Side-chain edits in a minibinder against a SocA-like Panacea domain

A phenylalanine on a helix is the most distinctive residue of this site on the target, an antitoxin SocA-like Panacea domain-containing protein from Rhodospirillales. A histidine and arginines lie beside it, and a loop bearing proline, methionine and isoleucine follows.

Target sequence: MNIDLVADYMIMKGNKPNGEALTQLGLQKLVYLCQGWHLALADGELFREDIYAYEFGPVVRELRHRFRFLGANPLPMMPITDAERVLSAGAKRVIDDVWSHYGKMPTSALVDLTHAPGSPWSQVWNSADAEERENLHIPQALIRDWFKVKLAEKLRPRRTRKRDVAFAFESFFAAS

Starting minibinder, 77 residues: MTEDDRSDKKSIRQWLALAERIGRENAKKFEENRGEYDEIKGEIEAVLKKGVLTEKDREEGSSAIVKLIAFIQKIQQ

All structures here were modelled, and each edit's effect on binding was computed rather than measured.

In the starting design, that phenylalanine, target F69, lay among D8, S11 and I12 of binder helix 1 and S62 and I65 of helix 3. Binder W15, L18, I69 and I72 met the target loop around M78. Each variant made one edit to the parent sequence, meaning the best binder up to that point.

I69L, in helix 3, left predicted binding about the same and was not kept. Isoleucine had touched target L70, P76 and M78, while leucine reached only P76 and M78. A hydrophobic side chain of equal size apparently served as well, even without the L70 contact.

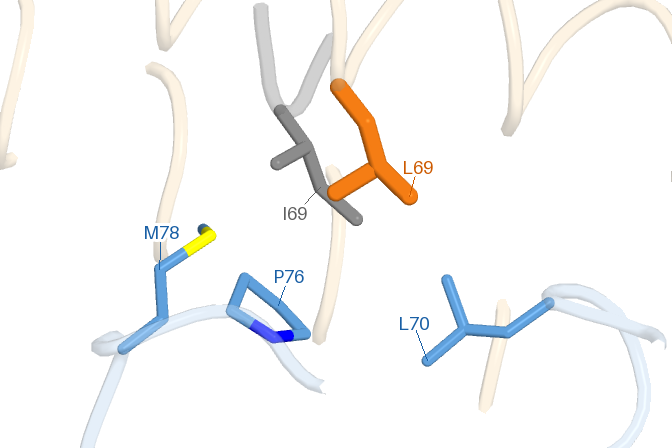
Binder edit I69L, with the old side chain in gray, the new one in orange and target L70, P76 and M78 in blue. Here and below, any dashes link polar atoms that lie close in one sampled model; only those that persist from model to model count as bonds in the text.

With D8R, in helix 1, computed binding went down sharply. The aspartate had formed a salt bridge with target R68 and rested against F69, whereas the variant could not be placed reliably on the target. Reversing the charge probably turned attraction to R68 into repulsion.

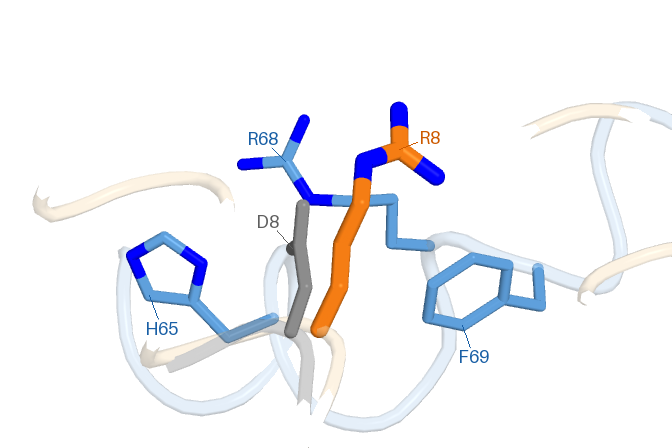
D8R laid onto the parent's pose, with target H65, R68 and F69.

The S62K variant was predicted to bind far worse. This helix 3 serine had lain against target F69 and hydrogen-bonded to its backbone. Lysine gave no dependable model of the complex, perhaps because a charge is costly to bury beside an aromatic ring.

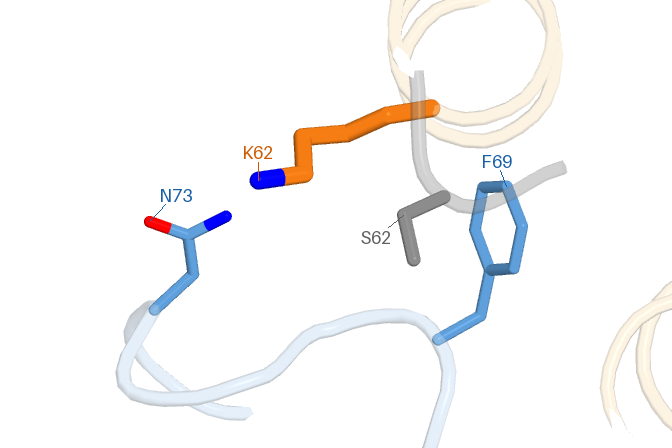
S62K, with target F69 and N73.

D8Y reduced predicted binding and left the binder's position uncertain. Tyrosine cannot replace the salt bridge to target R68, but it adds no positive charge either, which may be why it cost less than arginine.

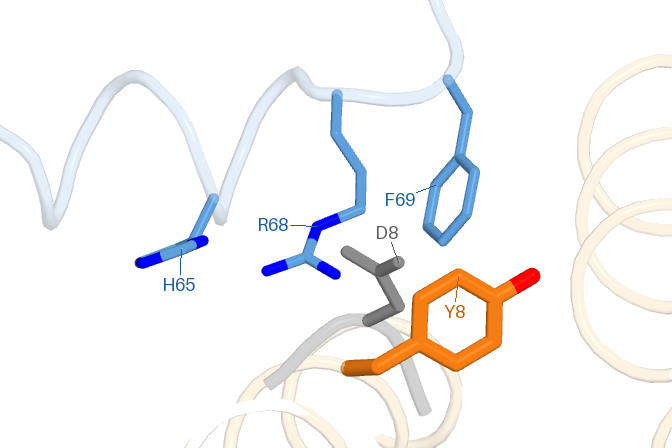
D8Y, with target H65, R68 and F69.

After S62M, predicted binding was essentially unchanged, so the parent sequence stayed. Methionine gave up the backbone hydrogen bond but still touched target F69, and binder W15 gained contact with target L70. Nonpolar packing may have offset the lost bond. Since methionine is also long, length alone seems an unlikely explanation for the lysine result.

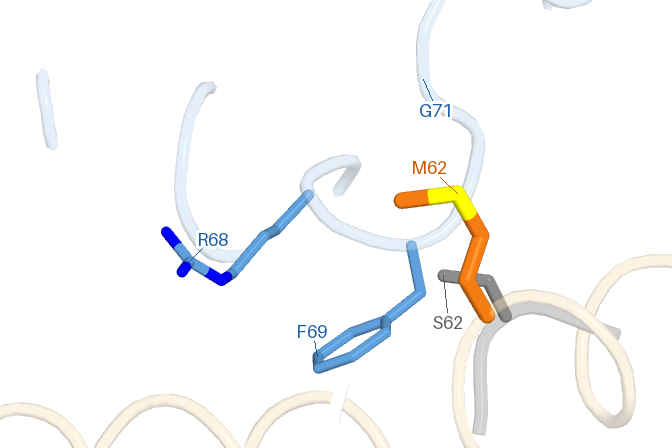
S62M, with target R68, F69 and G71.

I65Y, in helix 3, greatly reduced predicted binding. Isoleucine had nestled against target F69, and with tyrosine no convincing bound arrangement emerged. The larger, rigid ring probably took up space that F69 needed.

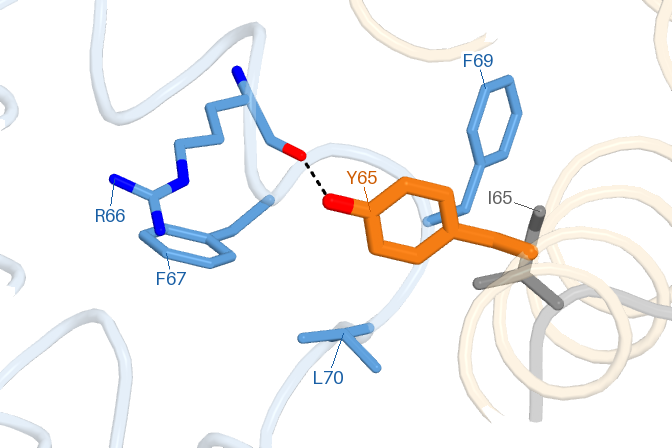
I65Y, with target R66, F67, F69 and L70.

S62V sent computed binding far down, with no trustworthy placement of the binder. Valine lacks the hydroxyl that bonded to the backbone of target F69. Unlike methionine, it is short and branched near the main chain, so it may have been unable to compensate in this parent sequence.

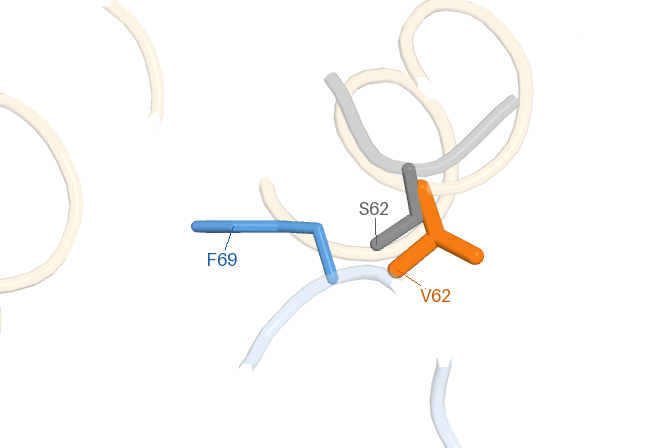
S62V, with target F69.

R58F, in helix 3, was predicted to bind better. Arginine had only grazed target F69, whereas phenylalanine lay against both R68 and F69. An aromatic ring suits both another ring and the flat end of an arginine, and removing a positive charge near target R68 may also have helped. R58F entered the parent sequence.

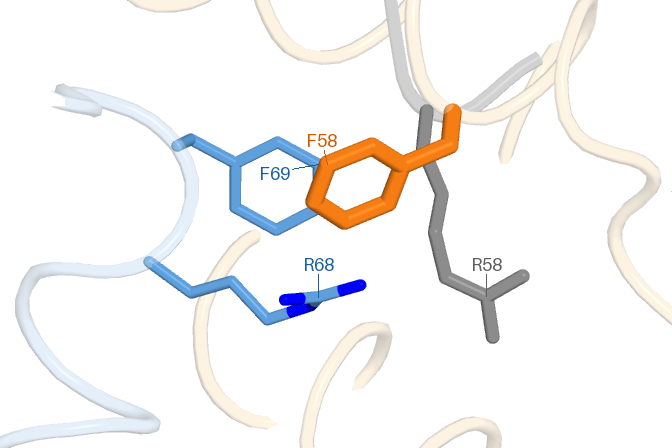
R58F, with target R68 and F69.

E31K, in helix 2, made no real difference to computed binding and was set aside. Neither side chain had a lasting contact with the target, which probably explains why this charge reversal was tolerated.

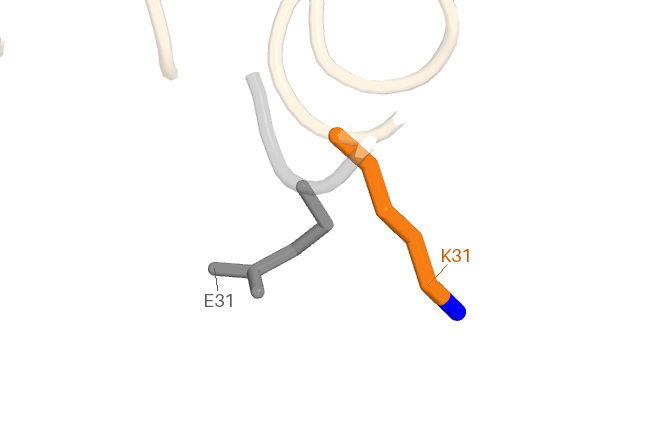
E31K, with no target residue close enough to be drawn.

With L18K, in helix 1, predicted binding was reduced. Leucine had touched target M78 and I80. Lysine kept M78 and added a hydrogen bond to the backbone of target P79, but lost I80. The new polar bond apparently did not repay the loss of hydrophobic contact.

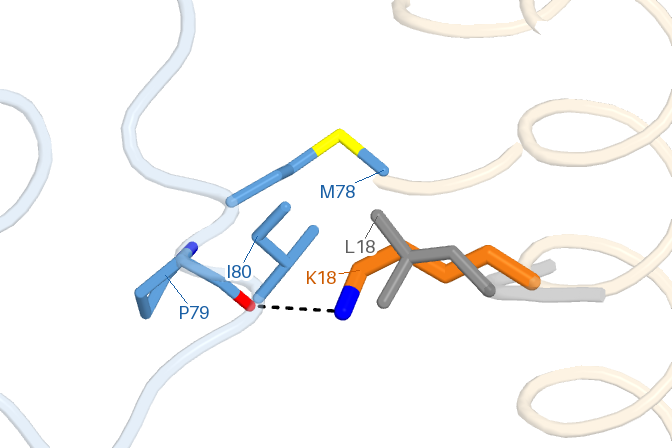
L18K, with target M78, P79 and I80.

Computed binding held level with Q73H, in helix 3, and the glutamine was retained. It had brushed target P76, while histidine brushed M78 instead. Exchanging one marginal contact for another seemed to matter little.

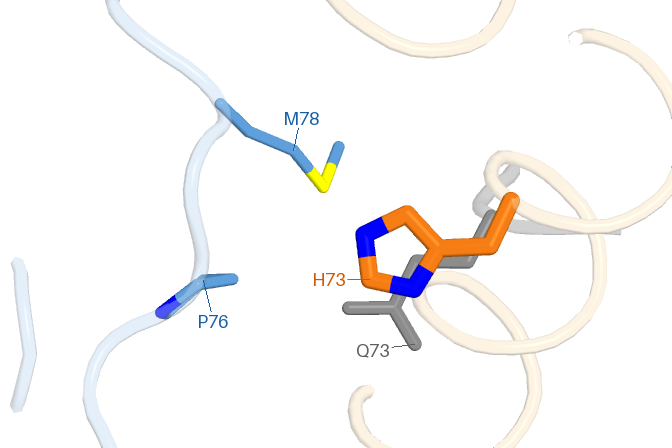
Q73H, with target P76 and M78.

D4H, early in helix 1, left predicted binding about where it was and was not carried forward. The aspartate had made only glancing contact with target H65, and histidine made none that persisted, so there was probably little to lose.

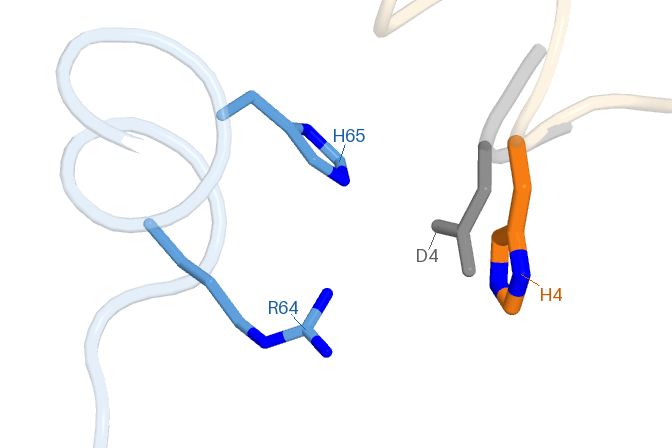
D4H, with target R64 and H65.

The W15V variant was predicted to bind far worse. From helix 1, tryptophan had spanned target F67, P76 and M78 and hydrogen-bonded to the backbone of R66. With valine, the complex could not be modelled with any certainty. Valine has neither the broad surface nor the ring NH of tryptophan, so the edit likely removed an anchor spanning the target's helix and loop.

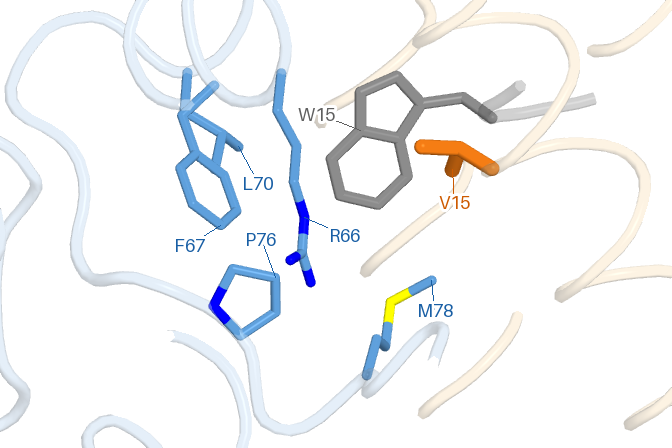
W15V, with target R66, F67, L70, P76 and M78.

S7Q, in helix 1, improved predicted binding and joined R58F in the parent sequence. Both serine and glutamine rested against target H65, so the contacts alone did not explain the gain. The longer glutamine may have covered more of the histidine ring.

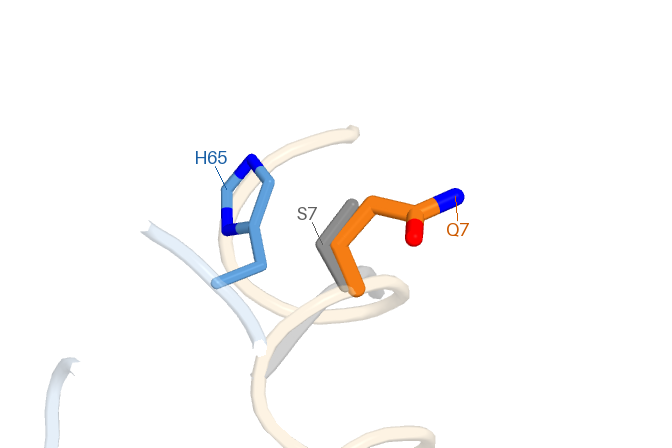
S7Q, with target H65.

Computed binding went down with L18F. Phenylalanine kept leucine's contact with target M78 but lost I80, just as lysine had. That such different side chains shared this loss suggests that the position needed a shape able to meet I80, and that being hydrophobic was not enough.

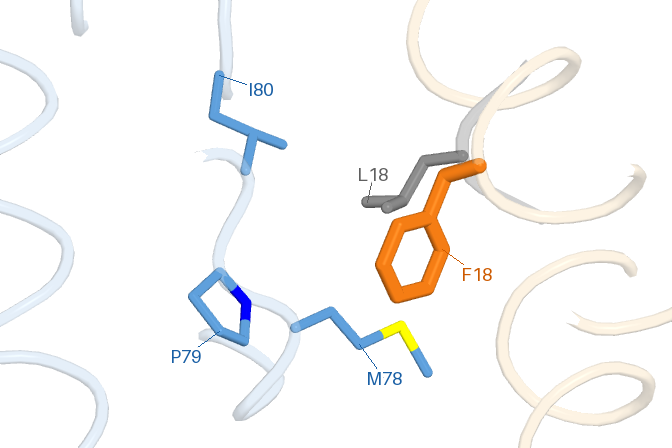
L18F, with target M78, P79 and I80.

I12M, in helix 1, was predicted to bind about as well as the parent sequence and was not adopted. Methionine leaned on target F69 as isoleucine had, apparently an even exchange of nonpolar surface.

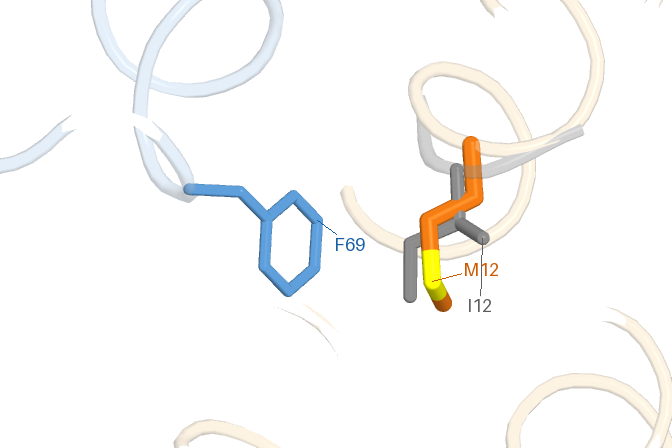
I12M, with target F69.

With I12L, computed binding went up by a large margin, and the edit was carried forward. Leucine also touched target F69, while elsewhere binder Q73 settled against target M78 and binder W15 lost its contact with that residue. These shifts did not clearly account for so large a gain. Leucine branches farther from the backbone than isoleucine and is less flexible than methionine, so it may have fitted the ring better than either and slightly reseated the binder.

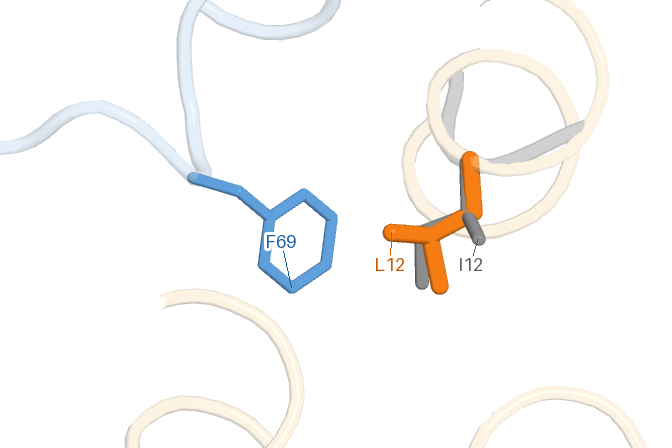
I12L, with target F69.

S62V, now made in the updated parent sequence, left predicted binding about unchanged, and the serine stayed. Valine touched target F69 without the backbone hydrogen bond, and binder I69 lost contact with target L70. The same edit had been very costly in the starting design. R58F, S7Q and I12L may together have made the interface less dependent on the serine, though no variant showed which of them mattered. An edit's effect can depend on the sequence around it.

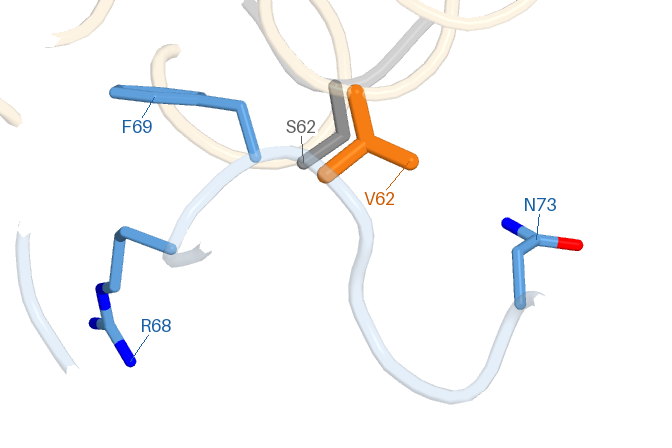
S62V, with target R68, F69 and N73.

The best design overall combined S7Q, I12L and R58F. It was predicted to bind far better than the start, and its interface was modelled with confidence.

Final sequence: MTEDDRQDKKSLRQWLALAERIGRENAKKFEENRGEYDEIKGEIEAVLKKGVLTEKDFEEGSSAIVKLIAFIQKIQQ

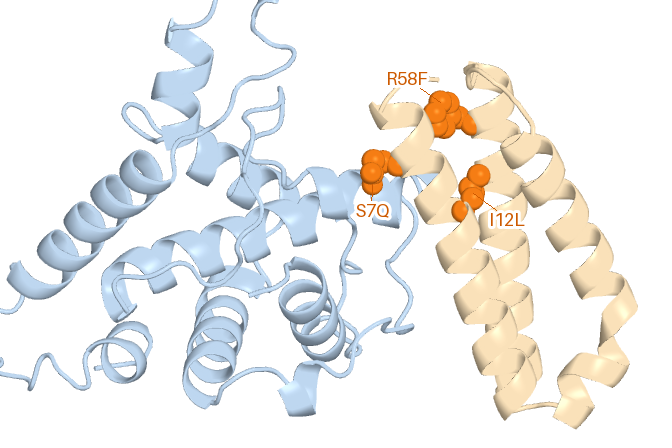
The whole final complex, with the target in pale blue, the binder in pale orange and the side chains that differ from the start as orange spheres.

Against this target, the predictions favored a closely fitted, mostly nonpolar surround for target F69: leucine at binder position 12, phenylalanine at 58 and isoleucine at 65. Along the same target helix, they favored aspartate at binder position 8 for the salt bridge to target R68, and glutamine at 7 beside target H65. Binder S11, W15 and S62 supplied hydrogen bonds to the target backbone, with the large ring of W15 also covering target F67, L70 and P76. At the loop, the preferred design set binder L18 against target I80, and binder I69, I72 and Q73 against target M78.

The predictions tolerated the edits tried at binder positions 4, 31, 69 and 73. They argued against arginine or tyrosine at 8, a small side chain such as valine at 15, lysine or phenylalanine at 18, and tyrosine at 65. At 62, they allowed serine or methionine, accepted valine only in the improved sequence, and marked lysine as a residue to avoid.